# Side-chain swaps in a nanobody against a bacterial addiction module antidote protein

Target, the addiction module antidote protein: MNKKIHIKKSYRNLSKYEDYLIKKLKNKRYAAMYLQEALEDYQESGDTAVLLIAFRYVAKAQGGIAGLAKKTHLHEKTLYRTLSKNGNPRLDTLWRLFSALGFQLRVATA

Starting nanobody, numbered sequentially along the chain: QVQLQESGGGLVQAGGSLRLSCAASGYISSTITTGWYRQAPGKEREFVAAILGPRITVYADSVKGRFTISRDNAKNTVYLQMNSLKPEDTAVYYCAALDFSETRTRYWGQGTQVTVSS

The two are predicted to dock like this:
Amino acid sequence: MNKKIHIKKSYRNLSKYEDYLIKKLKNKRYAAMYLQEALEDYQESGDTAVLLIAFRYVAKAQGGIAGLAKKTHLHEKTLYRTLSKNGNPRLDTLWRLFSALGFQLRVATA
Amino acid sequence: QVQLQESGGGLVQAGGSLRLSCAASGYISSTITTGWYRQAPGKEREFVAAILGPRITVYADSVKGRFTISRDNAKNTVYLQMNSLKPEDTAVYYCAALDFSETRTRYWGQGTQVTVSS
Repeated sequence: MNKKIHIKKSYRNLSKYEDYLIKKLKNKRYAAMYLQEALEDYQESGDTAVLLIAFRYVAKAQGGIAGLAKKTHLHEKTLYRTLSKNGNPRLDTLWRLFSALGFQLRVATA
Repeated sequence: QVQLQESGGGLVQAGGSLRLSCAASGYISSTITTGWYRQAPGKEREFVAAILGPRITVYADSVKGRFTISRDNAKNTVYLQMNSLKPEDTAVYYCAALDFSETRTRYWGQGTQVTVSS
């Protein structure tokens, strides 16, 4: 049986992973730690895509993309594009997103 | 285009340790989540641990504190350090990679047997 051909089975196992992650990310303290790890990764790598993927999971867990769009007064389609792996949100957009989810950005010495 | 190969399985007594490796051939982008799943005979495959980028990790509650997932990007390899092993950890362990970039395609390895005797 060729595992690459059975995408439907992959979606079931993927669902278990995503379900598990989203359940954990509903806890605000866990979500903050998760985002902190993503921000530290970004500082080391400069890889915006990893940060945006992590943020998308947190948004999903904290009321969904639609809820976040309402809180930020952004169009839902624009928000999906902004949080895609190829997105490049402006600083003010990123700040609004963190604030709408109830998080603060802080600066610390290296 | 990505092939995953697990290694490091074997027989170990309860309380012991094993380190599993998942070597990838082909390109794996930083946006691919790589993880470990396990399947005991007659049971459904279950999630164990996953890593996104070099440091973003998630663990199943049953293994948290005992297992550690890590990545060596230079070797294109993901590791699972398994400590304090229990008989209920006995399973075939599968490496899997999930690519959200285009088609949400998942790649699976062939599996490596871990047997924990009491």

All structures and binding outcomes here are computed predictions, not measurements.

## Tyrosine 59 to leucine and tyrosine 107 to glutamine

After these swaps, predicted binding is tentatively unchanged. Binder residue 59 hydrogen-bonds to target Tyr20 through its backbone, which leucine preserves, and residue 107 has no steady target contact in either form. The starting design remains the incumbent, the best so far and the parent of the next mutant.

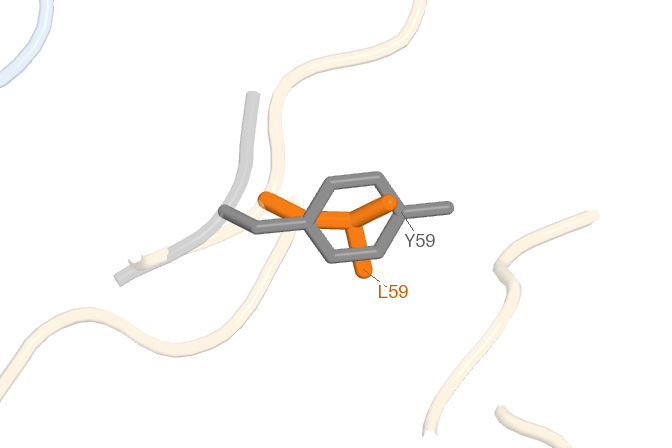
Tyrosine 59 to leucine, with the old side chain gray and the new orange; target residues, blue in other close-ups, are too distant to appear. Each close-up shows one of several predicted models, with close polar atoms joined by dashes; the text follows the consensus of the predictions, so the two can differ.

## Arginine 55 to lysine and leucine 98 to phenylalanine

This pair is a probable wash for predicted binding, and is not kept. Binder Arg55 forms salt bridges with target Glu37, Glu40 and Glu44, whereas lysine retains only the last. Binder Phe98 adds target Tyr17 to leucine's contact with Leu14. Gain and loss may cancel, though the pose also shifts.

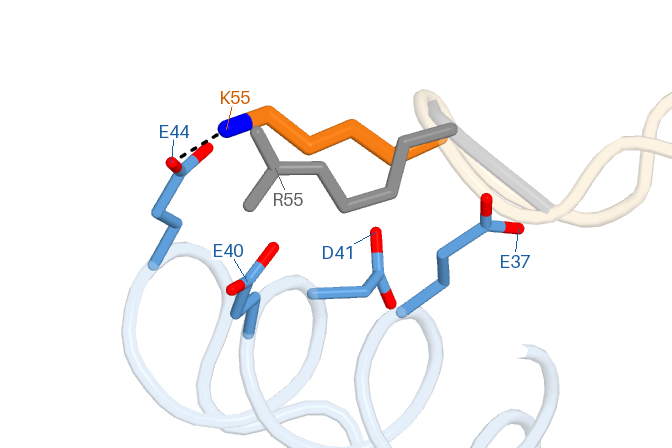
Arginine 55 to lysine, beside target Glu37, Glu40, Asp41 and Glu44.

## Serine 30 to phenylalanine and threonine 31 to isoleucine

With these CDR1 swaps, the binder likely ranks below the incumbent in predicted binding. Its Ser30 originally hydrogen-bonds to target Asp47, while its Thr31 rests against target Ile53. Phenylalanine cannot supply that bond, a plausible cost, but the mutant has no reliable pose to confirm it. Both swaps are dropped.

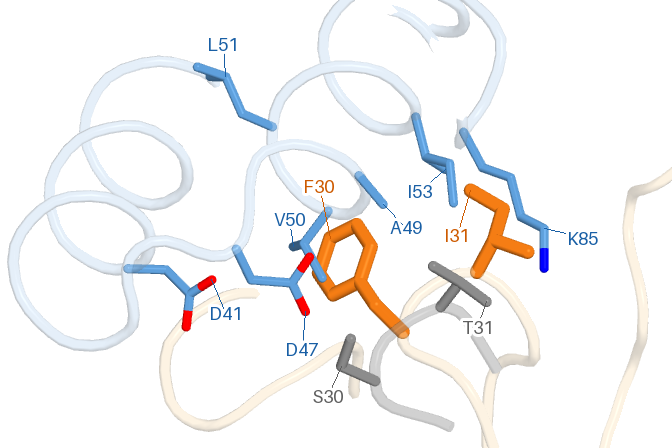
Serine 30 to phenylalanine and threonine 31 to isoleucine, overlaid on the earlier pose near target Asp47 and Ile53.

## Arginine 55 to tryptophan and phenylalanine 100 to tyrosine

This mutant is predicted to bind worse, so the incumbent stands. Tryptophan removes the positive charge facing the target's glutamates, and tyrosine adds a hydroxyl to a ring lying against target Tyr57. Either could be responsible, and the new contacts cannot be placed with confidence.

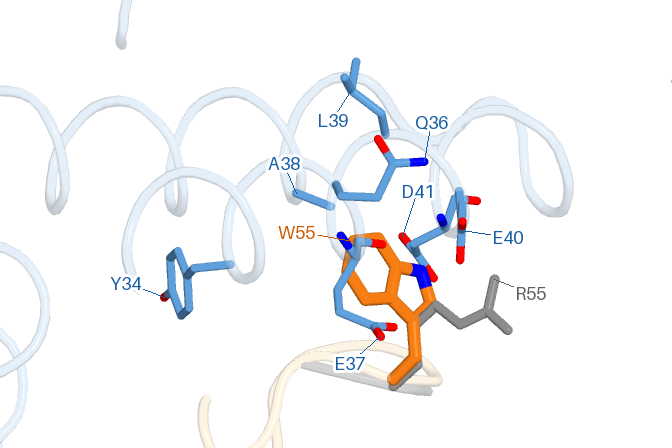
Arginine 55 to tryptophan, overlaid on the earlier pose near target Glu37, Glu40 and Asp41.

## Arginine 106 to glutamine

The prediction flags arginine 106 to glutamine as a possible affinity gain. The arginine lies against target Asn13 and Leu14 without a salt bridge. Glutamine contacts target Ser10, Tyr11 and Leu14 and hydrogen-bonds to Ser10, including its backbone. A neutral amide appears to suit this patch, outweighing lost contacts with target Lys16 and Lys85 elsewhere. The mutant becomes the incumbent.

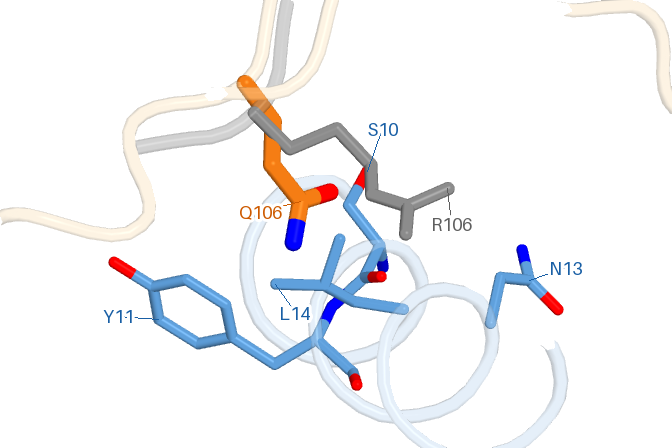
Arginine 106 to glutamine, with target Ser10, Tyr11, Asn13 and Leu14.

## Threonine 57 to tyrosine and arginine 104 to serine

Modelled binding after these swaps is tentatively reduced, and neither is kept. Binder Thr57 only grazes target Tyr30, but binder Arg104 lies along target Tyr11 and Leu14 and forms a salt bridge with Glu18. Serine offers neither that reach nor that charge. With the mutant's pose uncertain, the new tyrosine's bulk may also contribute.

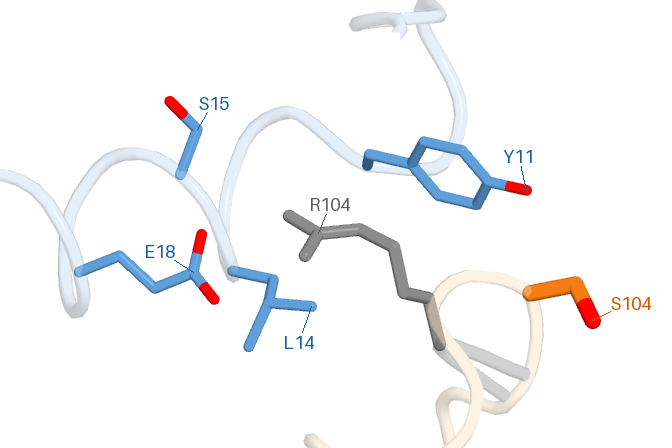
Arginine 104 to serine, with target Tyr11, Leu14, Ser15 and Glu18.

## Threonine 31 to isoleucine and valine 58 to tyrosine

A large impairment of predicted binding is probable here, and the incumbent stays. Its Thr31 touches target Ala49 and Ile53, and its Val58 sits against target Tyr20 and Leu21, where tyrosine may be too large. No dependable pose emerges, however, and Ile31 has now appeared in two weaker-ranked mutants, so it remains suspect too.

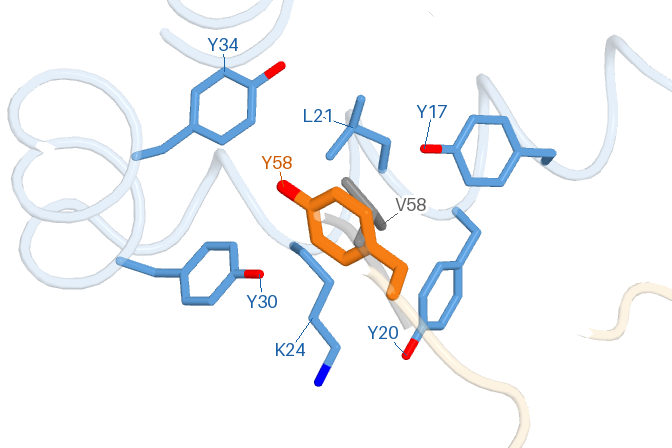
Valine 58 to tyrosine, among target Tyr17, Tyr20, Leu21 and Tyr30.

## Leucine 52 to phenylalanine

With leucine 52 to phenylalanine, the binder likely ranks alongside the incumbent in computed binding. Both side chains cover target Val50 and Ile53, suggesting that this hydrophobic patch accepts either shape. Elsewhere, binder Gln106 loses its bond to the backbone of target Ser10. The swap is not adopted here.

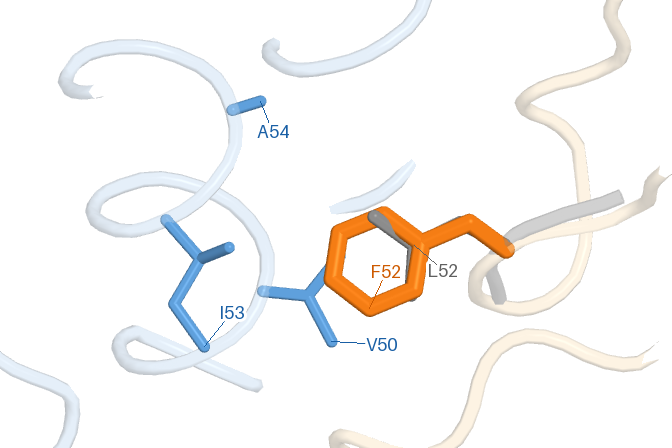
Leucine 52 to phenylalanine, against target Val50, Ile53 and Ala54.

## Threonine 33 to valine and phenylalanine 100 to valine

This mutant is predicted to bind better and becomes the incumbent. Binder Val33 keeps threonine's contact with target Tyr17, with a methyl replacing the hydroxyl. Where binder Phe100 meets only target Tyr57, valine also reaches Ile53, and its backbone hydrogen-bonds to target Arg56. Binder Thr31 and Ser101 gain contact with target Lys85. The smaller residue may let CDR3 settle closer, though neither swap is tested alone.

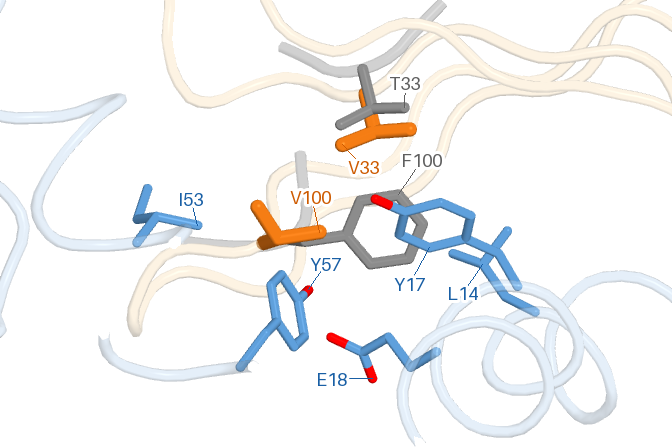
Threonine 33 to valine and phenylalanine 100 to valine, with target Tyr17, Ile53 and Tyr57.

## Leucine 52 to phenylalanine and glutamine 106 to methionine

These swaps register as possibly neutral for predicted affinity, and are set aside. Binder Phe52 adds target Ile53 to the contact with Val50. Binder Gln106 by now touches only target Leu14, and methionine keeps that contact while adding Asn13. Binder Arg104 also comes near target Lys60, a like charge that may offset the extra packing.

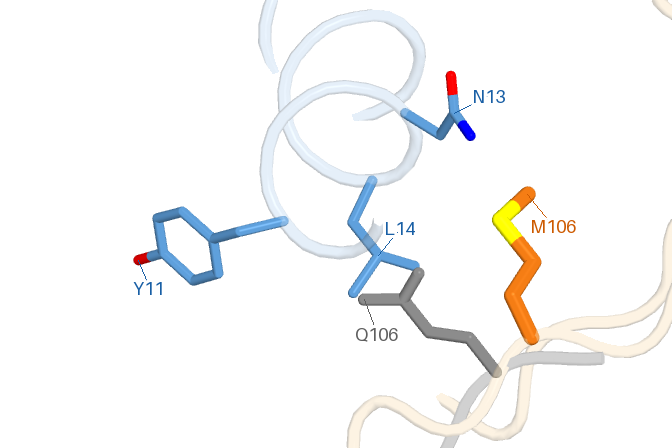
Glutamine 106 to methionine, with target Tyr11, Asn13 and Leu14.

## Valine 33 to tyrosine and valine 100 to asparagine

Predicted binding after these swaps appears sharply reduced, so both valines stay. Binder Tyr33 reaches beyond target Tyr17 to Leu21 and Tyr57 and hydrogen-bonds to Tyr34. Binder Asn100 hydrogen-bonds to target Tyr57 but loses Ile53 and Arg56. The pose shifts, and packing against target Lys85 disappears. The added contacts may come at the price of displacing a better-fitting arrangement.

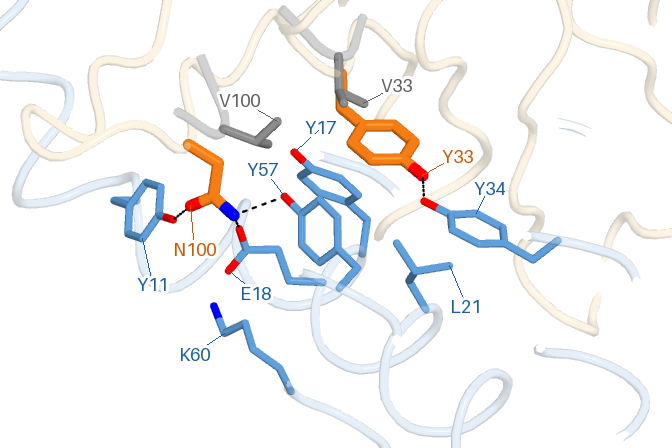
Valine 33 to tyrosine and valine 100 to asparagine, with target Tyr17, Leu21, Tyr34 and Tyr57.

## Serine 101 to tryptophan and arginine 104 to histidine

The computed effect is a probable wash, leaving the incumbent in place. Binder Trp101 extends serine's contact with target Lys85 to Ile53, Arg56 and Ser84. However, His104 gives up the salt bridge to target Glu18, and binder Val100 loses target Arg56 and Tyr57. The broad indole may compensate for these losses.

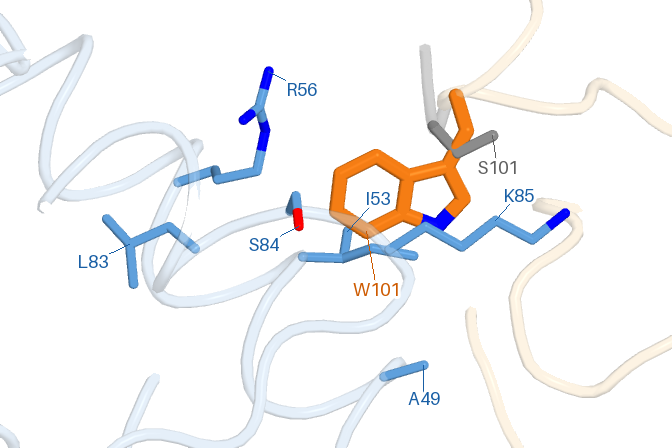
Serine 101 to tryptophan, with target Ile53, Arg56, Ser84 and Lys85.

## Valine 58 to leucine

With valine 58 to leucine, the binder likely ranks above the incumbent in predicted binding. Leucine retains target Tyr20 and Leu21 and also reaches Tyr17, so one extra carbon seems to fill this hydrophobic site without tyrosine's bulk. Elsewhere, binder Val100 gains target Tyr17 and binder Thr103 hydrogen-bonds to target Lys85, while binder Thr31 and Gln106 lose contacts. The swap is carried forward.

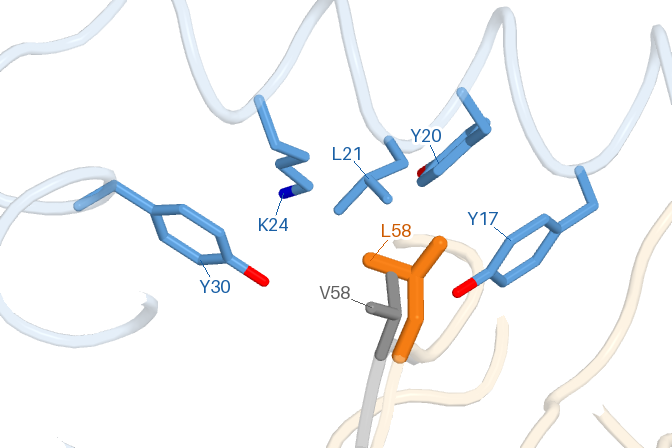
Valine 58 to leucine, with target Tyr17, Tyr20 and Leu21.

## Leucine 52 to phenylalanine and proline 54 to asparagine

For this mutant, the modelled interface binds better, and both swaps are kept. Binder Phe52 again adds target Ile53 to Val50. Whereas Pro54 only brushes target Asp41, Asn54 bonds to it through the backbone, plausibly using the amide hydrogen that proline lacks. The pose shifts: binder Arg55 and Ile56 gain a backbone bond and packing, respectively, with Asp41, while the salt bridge from binder Glu44 to target Lys16 and some CDR3 packing are lost. Phe52 was neutral earlier, which hints at Asn54, but the two may act together.

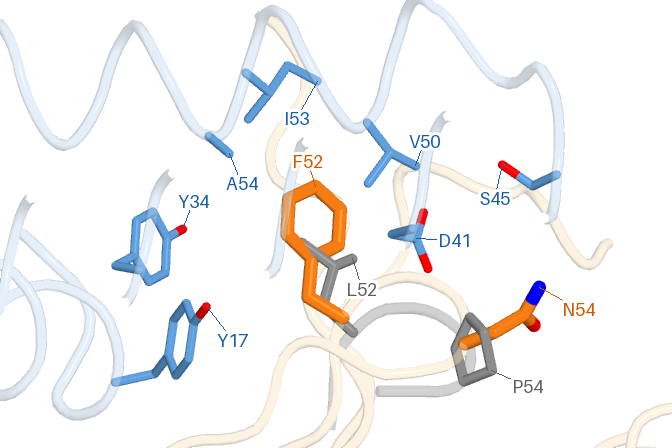
Leucine 52 to phenylalanine and proline 54 to asparagine, with target Asp41, Val50 and Ile53.

## Alanine 50 to leucine and isoleucine 56 to glutamate

The prediction flags a possible large affinity loss, and the pair is discarded. Binder Ala50 sits against target Tyr17, and binder Ile56 against target Tyr34, Ala38 and Asp41. Leucine may crowd the first site, while glutamate would bring negative charge to an acidic surface. Without a trustworthy pose, both explanations remain inferences.

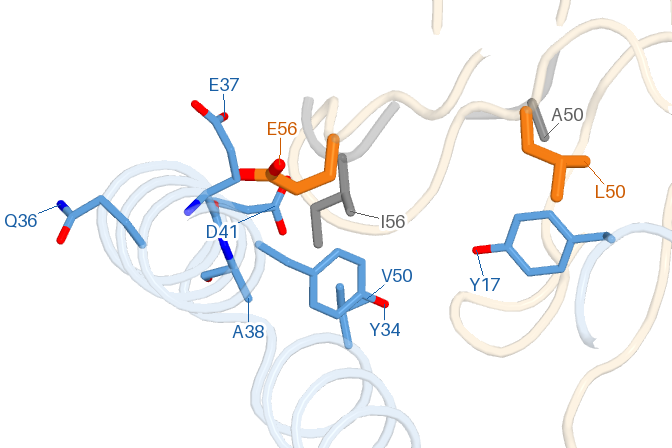
Alanine 50 to leucine and isoleucine 56 to glutamate, overlaid on the earlier pose near target Tyr17, Tyr34, Glu37 and Asp41.

## Valine 100 to tyrosine

Computed binding after valine 100 to tyrosine appears greatly reduced, so valine stays. The ring keeps target Ile53 and Tyr57 and adds Tyr17, but the backbone bond to target Arg56 disappears, as does binder Leu98's contact with target Glu18. Binder Glu44 regains its salt bridge without rescuing the mutant. This isolated swap suggests that a bulky ring seats the loop poorly.

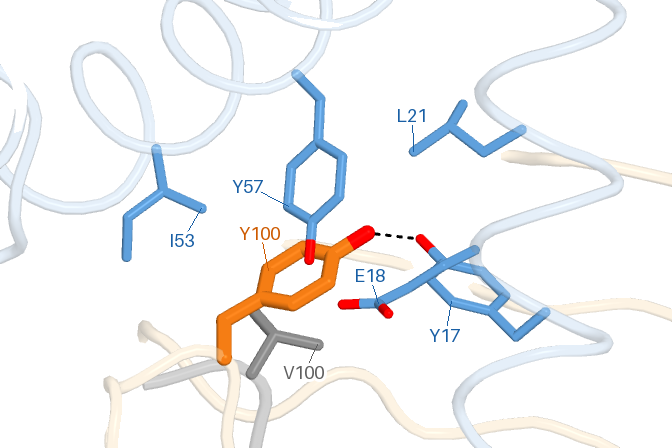
Valine 100 to tyrosine, with target Tyr17, Glu18, Ile53 and Tyr57.

## Valine 100 to proline

Valine 100 to proline is a probable impairment of predicted binding, and is not kept. Proline preserves the contact with target Ile53 and the backbone bond to Arg56 but loses Tyr57, while binder Thr31 trades target Lys85 for Ala49. Compactness alone seems insufficient, and valine's branched shape or freer backbone may matter.

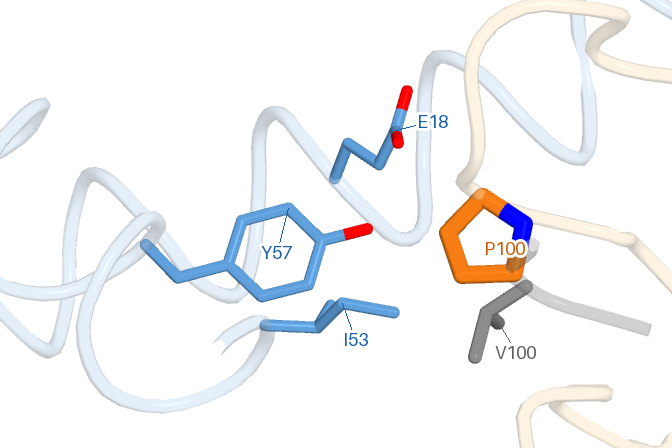
Valine 100 to proline, with target Glu18, Ile53 and Tyr57.

## Serine 30 to aspartate and glycine 53 to proline

With these swaps, the binder likely ranks far below the incumbent in predicted binding. Aspartate replaces a hydrogen-bond donor to target Asp47 with a like charge. Binder Gly53 scarcely meets target Asp41 and Val50, but proline there could distort CDR2. The mutant's pose is too uncertain to distinguish these causes, and both swaps are dropped.

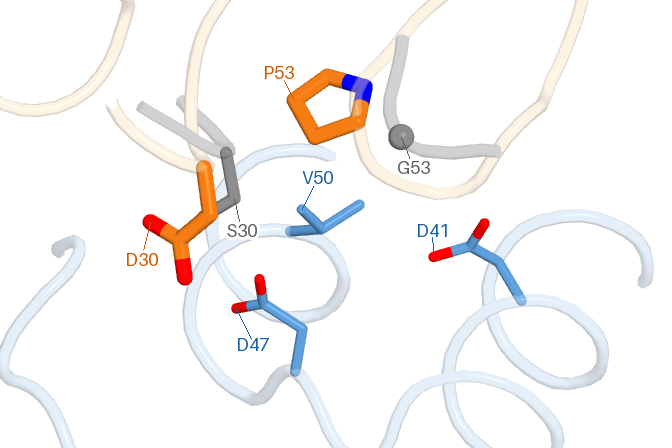
Serine 30 to aspartate and glycine 53 to proline, overlaid on the earlier pose near target Asp41, Asp47 and Val50.

## Serine 101 to glycine and glutamate 102 to aspartate

This pair possibly makes no difference to predicted affinity, and the incumbent stands. Glycine reduces serine's packing against target Lys85 to a glancing touch. Binder Glu102 only skims target Arg56 and Ser84, whereas aspartate forms a salt bridge with Lys85. One interaction may simply replace the other.

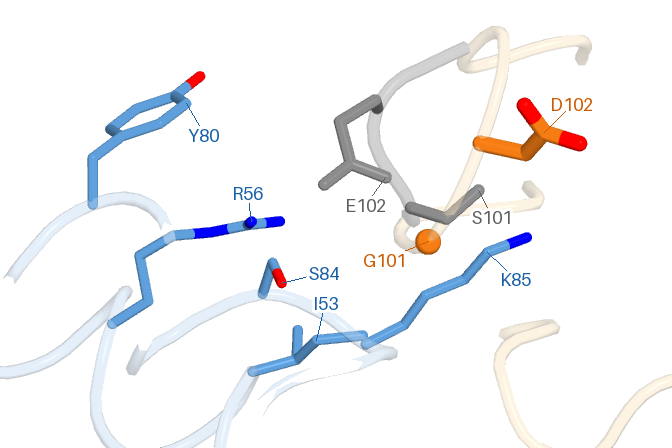
Serine 101 to glycine and glutamate 102 to aspartate, with target Arg56, Ser84 and Lys85.

## The final design and what the target wants

The best design overall is: QVQLQESGGGLVQAGGSLRLSCAASGYISSTIVTGWYRQAPGKEREFVAAIFGNRITLYADSVKGRFTISRDNAKNTVYLQMNSLKPEDTAVYYCAALDVSETRTQYWGQGTQVTVSS

It carries Val33, Phe52, Asn54, Leu58, Val100 and Gln106. Its interface is modelled with confidence, and its predicted binding is far better than that of the starting nanobody.

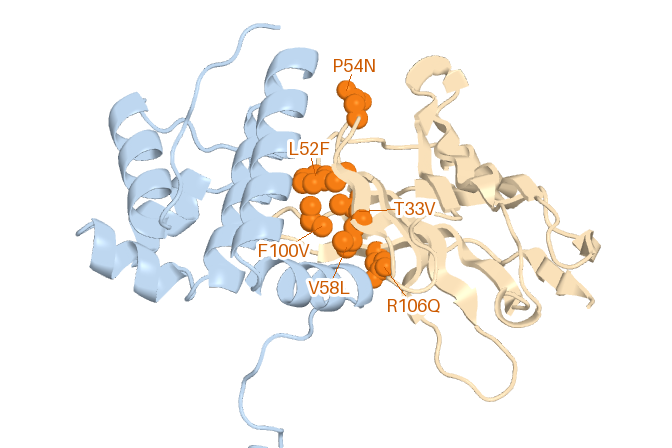
The final complex, with the target pale blue, the binder pale orange and the changed side chains as orange spheres.

The predictions favor closely fitted hydrophobic side chains around target Tyr17, Tyr20 and Leu21, supplied by binder Val33, Phe47, Ala50 and Leu58. Binder position 52 accepts leucine or phenylalanine against target Val50. At binder position 100, valine fares best of the residues tried, touching target Ile53 and Tyr57 while its backbone bonds to Arg56.

The target's acidic residues are best met, in these models, by hydrogen-bond donors and positive charge. Binder Ser30 pairs with target Asp47, and the backbones of binder Asn54 and Arg55 with target Asp41, beside the binder's hydrophobic Ile56. Arg55 also bridges target Glu37, Glu40 and Glu44, and binder Arg104 bridges target Glu18, although each arginine is replaced without net cost in one double mutant. In the framework, binder Asp61 pairs with target Lys24. At binder position 106, neutral glutamine is preferred to arginine.

The predictions argue most directly against tyrosine or proline at binder position 100. On the weaker evidence of paired swaps, they also discourage acidic residues at 30 and 56, large rings at 30, 33, 55 and 58, isoleucine at 31, leucine at 50, proline at 53 and asparagine at 100. Overall, they favor modest adjustments of fit over added bulk.